Designing a nanobody against ribosome maturation factor RimM

Target, bacterial RimM: MQKREETHEENHYVVIGKILDTYGLGGGLKLQAYLDRKRWKGIRRVYLKRRGGPYVPFELESLKAHGKDQLIVKFAGFDSLEKVKGFKGAKVFLPRKELPSKKRGEYYYFELEGLEVITESGKPLGKVSGVVEQKPYDLLEIDGGKTYIPFVKELVKDVNIEGRKLVVSNILSEL

Starting nanobody, numbered sequentially along its chain: DVQLQASGGGSVQAGGSLRLSCVASQNIDTFEWMGWYRQVPGSQRERVALIHKDIGIYAGSVEGRFTISRDNAKNSIYLQMNNLKPEDSAVYYCRAKRDRSYWGQGTQVTVSS

Predicted complex (target, then binder):
């Protein structure tokens, strides 16, 4: 029995969307995008996973904007409804290393989810359960909405994605 | 010595608004942060809102309904409470933190159905 040290990463794939339904008769698929639709422009290949199965690659042939945050996609070689009707409900993945580049100091919302929130002095405050996008700054949702922390540098002192920790100002120890 | 005077409580119907005020006896820029807490008899005091500089930090139960602010010229902080609910009924206390915590006397907020 081989022993393997666990790194902080649970798996090498990140969900970037979900197939909602087929679209038309020519193999189109309606996709809910979890990445900004503009970031999909450079993605050539995605992976689908069936329950209990492996991550299977599919080459993107075309992408079209649809509504507010959806795409119509076609996979190369999947040009009929019959070939794609089984894809409904499938989650769409990328390997972490193939994610589009982000600017320094930017984080994907999924990277922030699940981070353990601790104060500078080490007091645990809970876990990031989500991010609420709003102006003038985003909010980190803690423990399902028990509290919300503005995602600003006055309050968020360090973000350690690899260590799965988010360090906040000691003024929040009163939470 | 620091004194904090809270005021602005009262009775309102659900959906109404109130504005609480807290006046400090010293320049509020000397405090690391100030805030509002509330207490229902028999329960521990709970944090409602903090203000650090101009950044408000809110309990989830009041997020989007309450706004904390400050006016340095008047040595005051405020809590604007909108869309009040019966569960917001409590004694509200002002707090300021520096070398230690300073507390004001409470002001009663009562929200009826």
């Amino acid at each position: 029995m081989q022993k393997r040290e666990e790194t902080h990463e649970e798996n090498h794939y990140v969900v970037i969307g979900k197939i909602l339904d087929t679209y038309g008769l020519g193999g189109g698929l309606k996709l809910q995008a979890y990445l900004d639709r503009k970031r999909w422009k450079g993605i050539r290949r995605v992976y689908l996973k069936r329950r209990g199965g492996p991550y299977v690659p599919f080459e993107l042939e075309s992408l079209k904007a649809h509504g507010k945050d959806q795409l119509i996609v076609k996979f190369a070689g999947f040009d009929s409804l019959e070939k794609v009707k089984g894809f409904k409900g499938a989650k769409v993945f990328l390997p972490r290393k193939e994610l589009p580049s982000k600017k320094r100091g930017e984080y994907y919302y999924f990277e922030l989810e699940g981070l353990e929130v601790i104060t500078e002095s080490g007091k645990p405050l809970g876990k990031v359960s989500g991010v609420v996008e709003q102006k003038p700054y985003d909010l980190l949702e803690i423990d399902g909405g028990k509290t919300y922390i503005p995602f600003v540098k006055e309050l968020v002192k360090d973000v350690n994605i690899e260590g799965r920790k988010l360090v906040v100002s000691n003024i929040l120890s009163e939470l | 010595d620091v004194q904090l005077q809270a005021s602005g409580g009262g009775s309102v119907q659900a959906g109404g608004s109130l504005r609480l005020s807290c006046v400090a006896s010293q320049n509020i820029d000397t405090f690391e942060w100030m805030g509002w807490y509330r207490q229902v008899p028999g329960s521990q005091r709970e944090r409602v809102a903090l203000i650090h500089k101009d950044i408000g930090i809110y309990a989830g139960s009041v997020e989007g309904r309450f706004t904390i602010s400050r006016d340095n010229a008047k040595n005051s902080i405020y809590l604007q409470m909108n869309n009040l609910k019966p569960e917001d009924s409590a004694v509200y206390y002002c707090r300021a933190k520096r070398d230690r915590s300073y507390w004001g006397q409470g002001t009663q907020v009562t929200v009826s159905s």

All structures were modelled, and any gain, loss or preservation of binding was computed rather than measured.

1. With phenylalanine in place of Leu50, in CDR2, predicted affinity was higher. The leucine had only grazed target Ile171, whereas the ring rested against target Leu172 and Leu175, probably covering this hydrophobic patch more fully. This variant became the current lead.

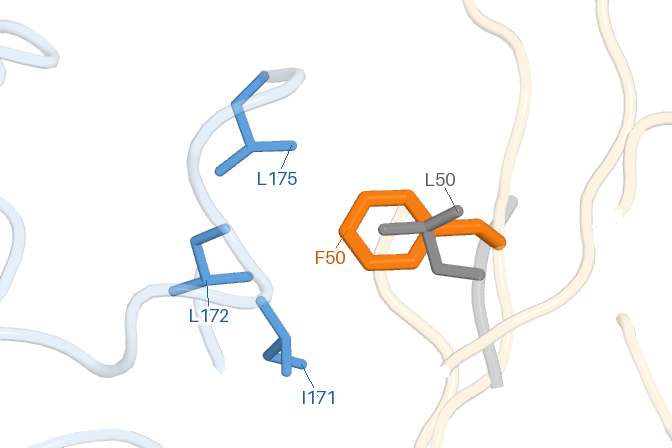
Phenylalanine (orange) in place of Leu50 (gray), with target Ile171, Leu172 and Leu175 (blue). Throughout, dashed lines are the polar contacts of just the one model drawn; the discussion ignores those that don't recur across predictions.

2. Leucine in place of Ala59, in CDR2, came out behind in the prediction. Both residues merely brushed target Lys146, so the added bulk found no new partner. Binder Arg47 gained contacts with target Glu174, and the contacts leave the decline unexplained.

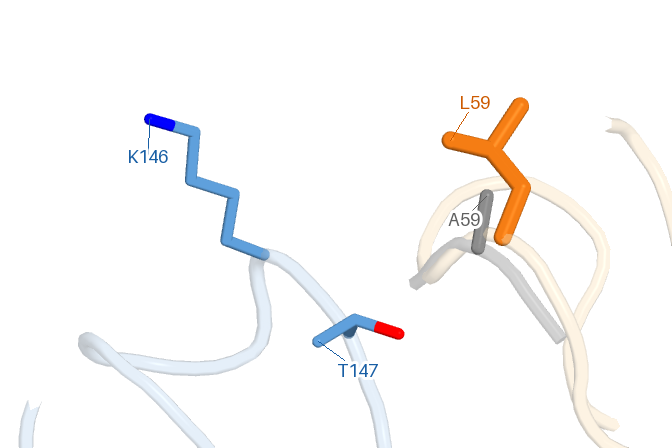
Leucine in place of Ala59, with target Lys146 and Thr147.

3. Methionine in place of Ile57, in CDR2, lowered predicted affinity. Isoleucine had lain against target Pro150, Leu155, Leu172 and Leu175, and methionine kept only the first two. The flexible, unbranched chain apparently fitted this nonpolar surface less well, and a new salt bridge from binder Lys97 to target Glu174 did not compensate.

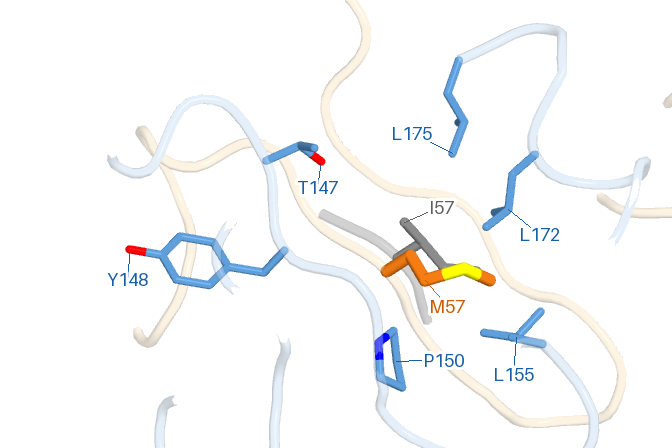
Methionine in place of Ile57, with target Pro150, Leu155, Leu172 and Leu175 among the residues shown.

4. Glutamate in place of Tyr58, in CDR2, also fell behind in the prediction. Tyrosine had made backbone hydrogen bonds with target Thr147 and Tyr148, but glutamate held no lasting contact. Binder Ile57 and Glu63 lost packing too. A side chain can influence backbone bonds indirectly, and the ring may have held this segment against the target's strand.

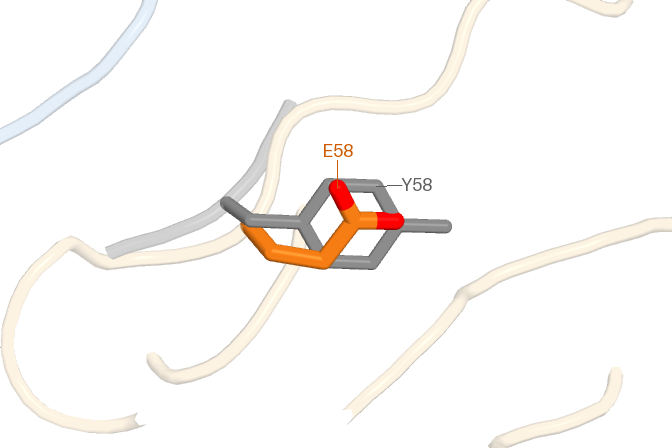
Glutamate in place of Tyr58, with no target residue near enough to show.

5. For aspartate in place of Gly56, in CDR2, predicted affinity was lower. Glycine had lightly touched target Tyr137 and Pro150. Aspartate formed a hydrogen bond to that tyrosine, but binder Ile57 lost target Leu172 and binder Glu63 lost target Leu139. The new bond may have come at the expense of neighbouring packing.

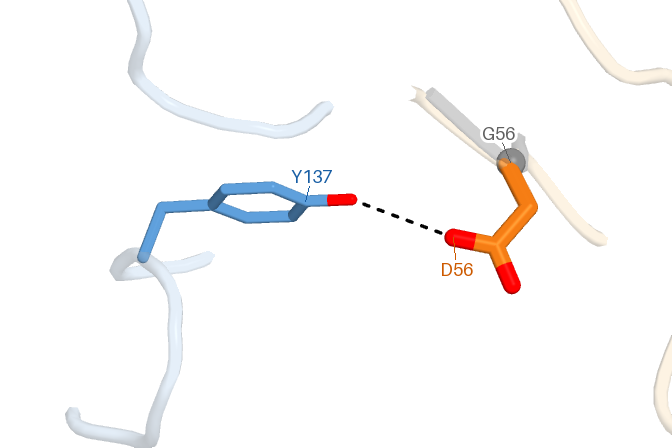
Aspartate in place of Gly56, with target Tyr137.

6. Valine in place of His52, in CDR2, came out ahead in the prediction. It kept the histidine's packing against target Ile171 and gave up a hydrogen bond to target Glu154, while binder Trp33 gained one to target Glu174. A small nonpolar side chain plausibly suited the space beside the target's isoleucine better than a polar ring. The current lead now carried Phe50 and Val52.

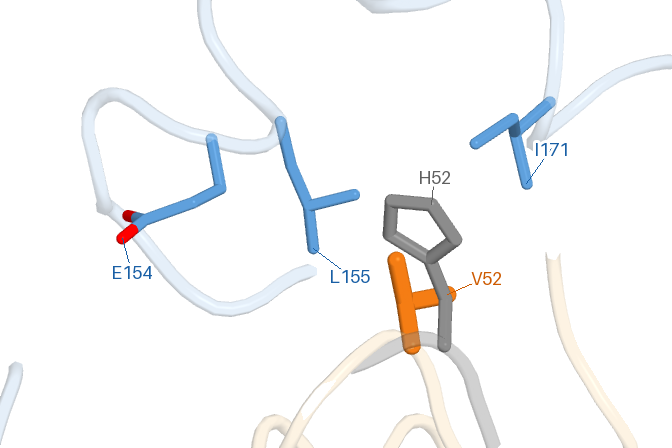
Valine in place of His52, with target Glu154, Leu155 and Ile171.

7. With serine in place of Tyr58, predicted affinity was much lower. The backbone hydrogen bond to target Thr147 disappeared, and the nanobody shifted on the target. Binder Arg47 and Phe50 picked up target Ile171, while binder Trp33 lost its hold on target Glu174. The tyrosine seemed to help set the orientation of the whole binder.

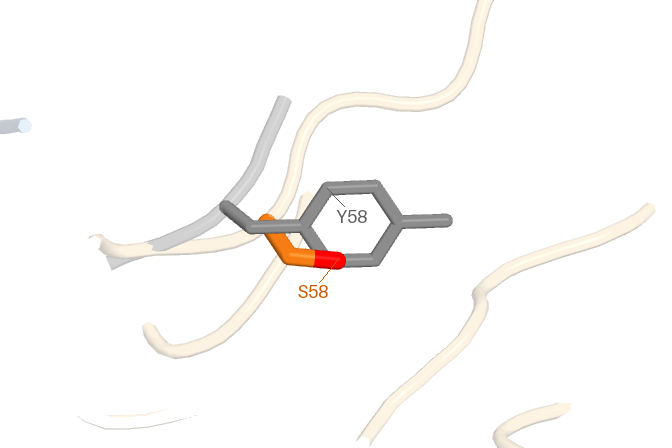
Serine in place of Tyr58, with the old binder overlaid on the new pose and no target residue near enough to show.

8. Leucine in place of Phe50, restoring the starting residue, came out far behind in the prediction. Either side chain touched target Leu175, but with leucine, binder Trp33 lost both its packing on that residue and its hydrogen bond to target Glu174. A salt bridge from binder Arg95 to that glutamate did not make up the difference. The phenyl ring may therefore have supported the tryptophan as well as touching the target.

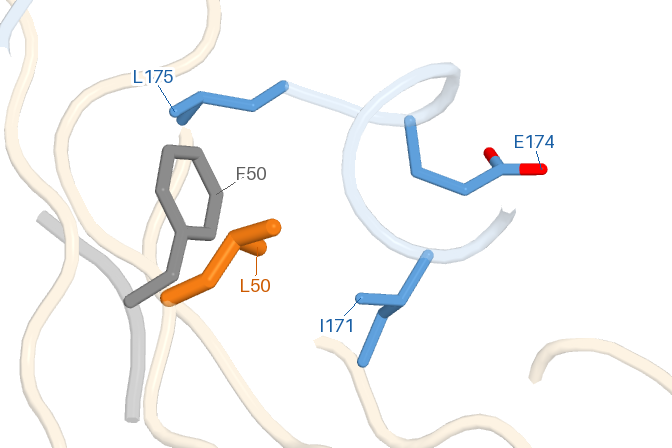
Leucine in place of Phe50, with target Ile171, Glu174 and Leu175.

9. Isoleucine in place of Gly56 gave a lower predicted affinity. The glycine's glancing contacts gave way to a backbone hydrogen bond with target Tyr137, but binder Ile57 let go of target Leu175. As with aspartate, gains nearby came with a loss next door, suggesting that the trouble was not charge alone.

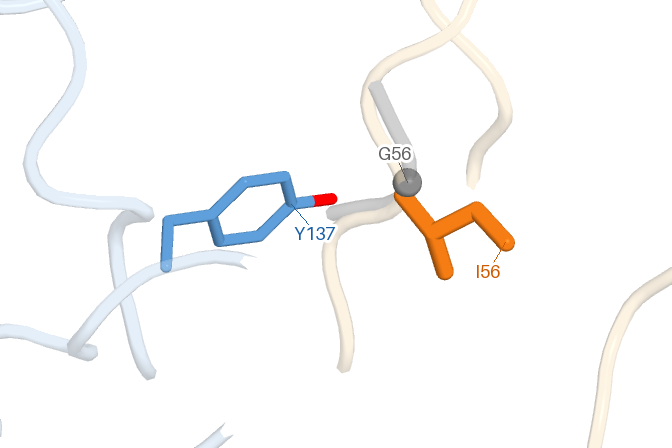
Isoleucine in place of Gly56, with target Tyr137.

10. Valine in place of Tyr58 left the variant far behind in the prediction. The backbone bond to target Thr147 was lost again, and binder Trp33 gave up contacts with target Glu174 and Leu175. Valine is hydrophobic and generally favours strands, so neither property alone appeared able to replace the large aromatic residue.

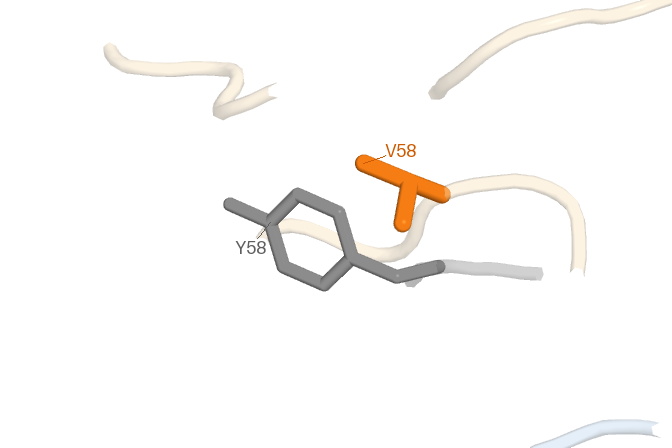
Valine in place of Tyr58, with no target residue near enough to show.

11. Predicted affinity was far lower with proline in place of Ile55, in CDR2. Isoleucine had nestled against target Tyr137, Pro150 and Val152, but the proline variant could not be placed reliably on the target. Proline restricts the backbone and lacks an amide hydrogen, so it may have distorted the loop, although no dependable contacts were available to confirm this.

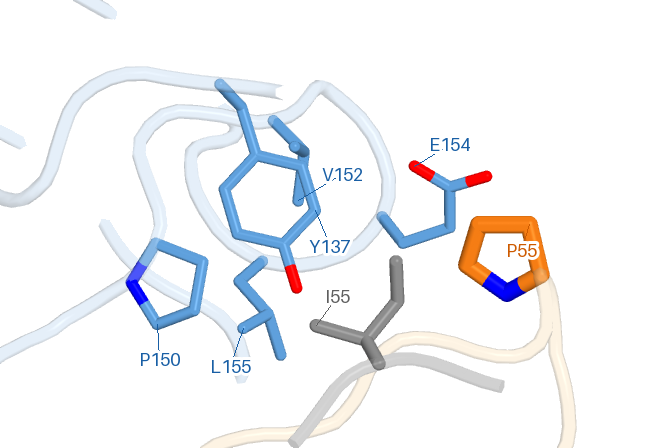
Proline in place of Ile55, overlaid on the earlier design's pose, with target Tyr137, Pro150, Val152, Glu154 and Leu155.

12. Proline in place of Arg95, in CDR3, came out far behind in the prediction. Arginine had only skimmed target Glu174 in the current lead, and proline made no persistent contact. Binder Trp33 lost its bond to that glutamate and its packing on target Leu175, and binder Ile55 lost target Val152. Such scattered losses suggested a structural disturbance, though removing a positive charge near the glutamate may also have mattered.

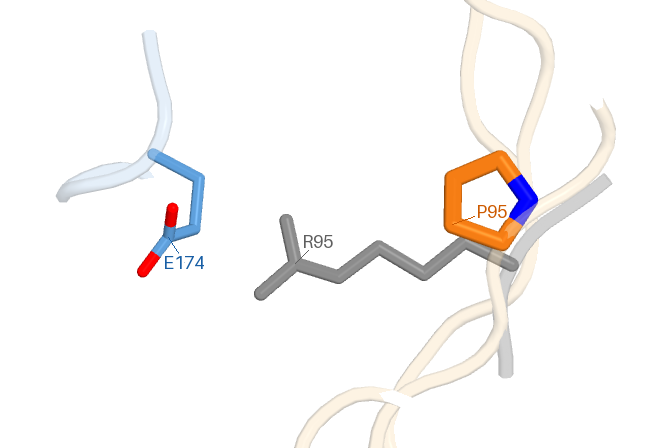
Proline in place of Arg95, with target Glu174.

13. Aspartate in place of Ile57 sharply lowered predicted affinity. Isoleucine had contacted target Pro150, Leu155, Leu172 and Leu175, whereas the variant yielded no trustworthy binding arrangement. A carboxylate among these nonpolar residues would probably have to shed water without finding a polar partner.

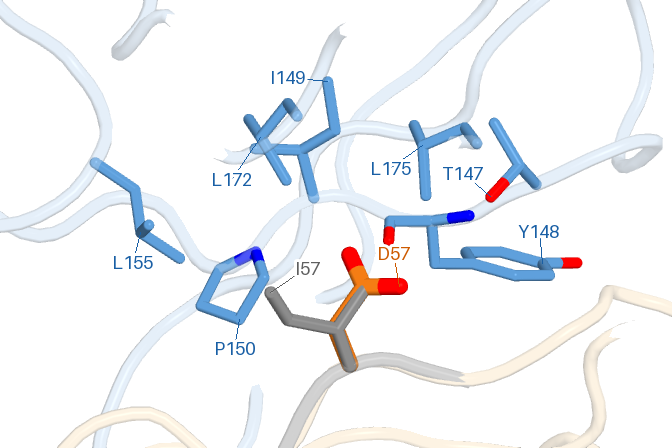
Aspartate in place of Ile57, with target Pro150, Leu155, Leu172 and Leu175 among the residues shown.

14. With phenylalanine in place of Ile55, the variant moved ahead in the prediction. The ring preserved the contacts with target Tyr137, Pro150 and Val152 and extended to target Glu154, while binder Val52 gained packing on target Leu155. These target loop residues apparently offered room for a broader hydrophobic face. Phe55 joined Phe50 and Val52 in the current lead.

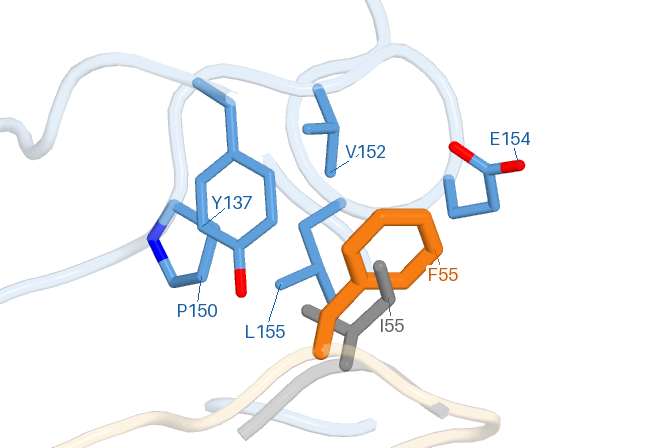
Phenylalanine in place of Ile55, with target Tyr137, Pro150, Val152, Glu154 and Leu155.

15. Glutamine in place of Glu32, in CDR1, left predicted affinity essentially unchanged. The glutamate had sat near the like charge of target Glu174, and neutral glutamine only brushed that residue and target Ile171. Any repulsion was perhaps already weakened by solvent. The current lead kept Glu32.

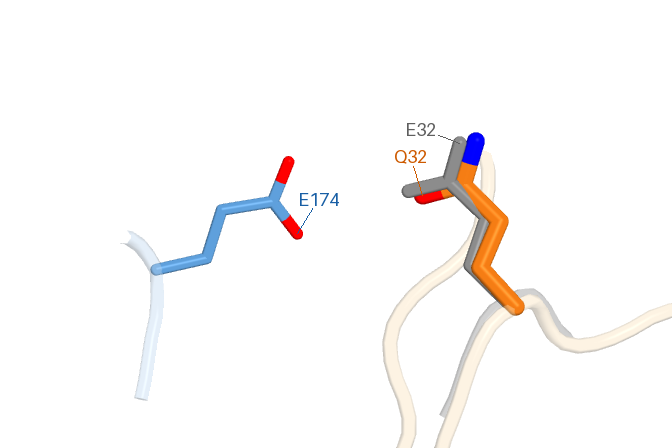
Glutamine in place of Glu32, with target Glu174.

16. For tyrosine in place of Phe50, predicted affinity was much lower. Tyrosine touched target Leu172 in addition to Leu175, and binder Arg47 and Arg95 gained polar contacts with target Glu174, but binder Trp33 lost its hydrogen bond and packing there. The added hydroxyl may have suited the leucine patch poorly. As with leucine at this position, the tryptophan's contacts suffered.

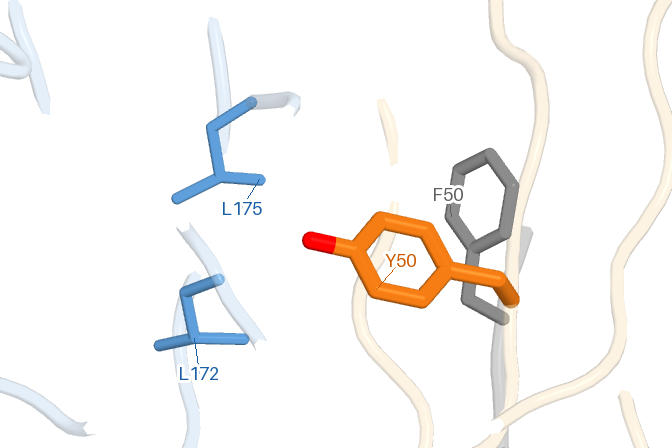
Tyrosine in place of Phe50, with target Leu172 and Leu175.

17. Serine in place of Gly56 came out behind in the prediction. Like glycine, it only grazed target Tyr137 and Pro150, yet binder Ile57 lost target Leu155 and Leu172, and binder Glu63 lost target Leu139. Charged, bulky and small polar replacements had all cost Ile57 some packing, suggesting that glycine permitted a backbone shape that seated its neighbour.

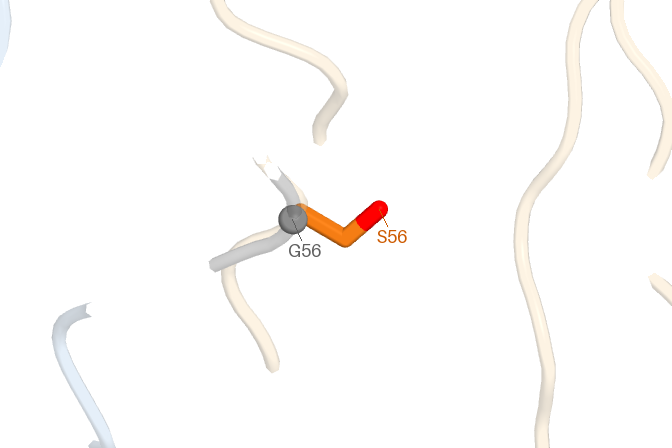
Serine in place of Gly56, with no target residue near enough to show.

The best design overall came from variant 14 and carried Phe50, Val52 and Phe55. It came out far ahead of the starting nanobody in the prediction, and its modelled interface was of moderate confidence.

Final sequence: DVQLQASGGGSVQAGGSLRLSCVASQNIDTFEWMGWYRQVPGSQRERVAFIVKDFGIYAGSVEGRFTISRDNAKNSIYLQMNNLKPEDSAVYYCRAKRDRSYWGQGTQVTVSS

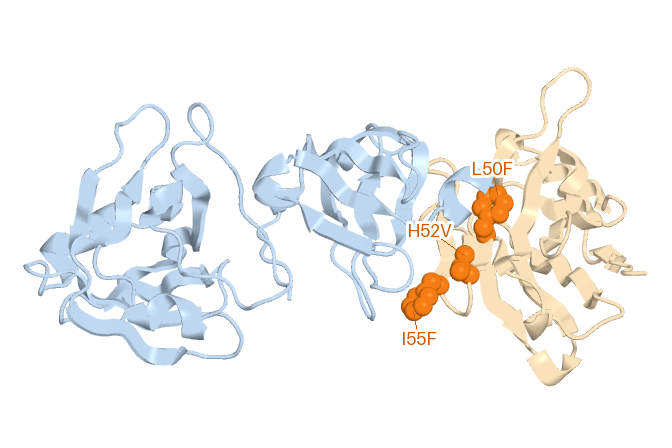
The whole final complex, with the target in pale blue, the binder in pale orange and the side chains that differ from the start as orange spheres.

Against RimM, the predictions favour a largely hydrophobic CDR2. They prefer phenylalanine at binder position 50 against target Leu175, compact valine at 52 against target Leu155 and Ile171, and phenylalanine at 55 across target Tyr137, Pro150, Val152 and Glu154. Branched isoleucine at 57 spans target Pro150, Leu155, Leu172 and Leu175. Glycine at 56 and tyrosine at 58 appear to hold this arrangement, with the backbones of binder Tyr58 and Gly60 bonding to target Tyr148 and Lys146. Binder Trp33, never itself edited, packs on target Ile171, Glu174 and Leu175 and hydrogen-bonds to the glutamate.

The predictions disfavour leucine or tyrosine at binder position 50, proline at 55 or 95, methionine and especially aspartate at 57, leucine at 59, and every replacement tried at 56 and 58. Neutralising Glu32 made little difference. New hydrogen bonds and salt bridges often appeared in variants with lower predicted affinity, so the predictions favour preserving the nonpolar packing and backbone pairing over adding an isolated polar contact.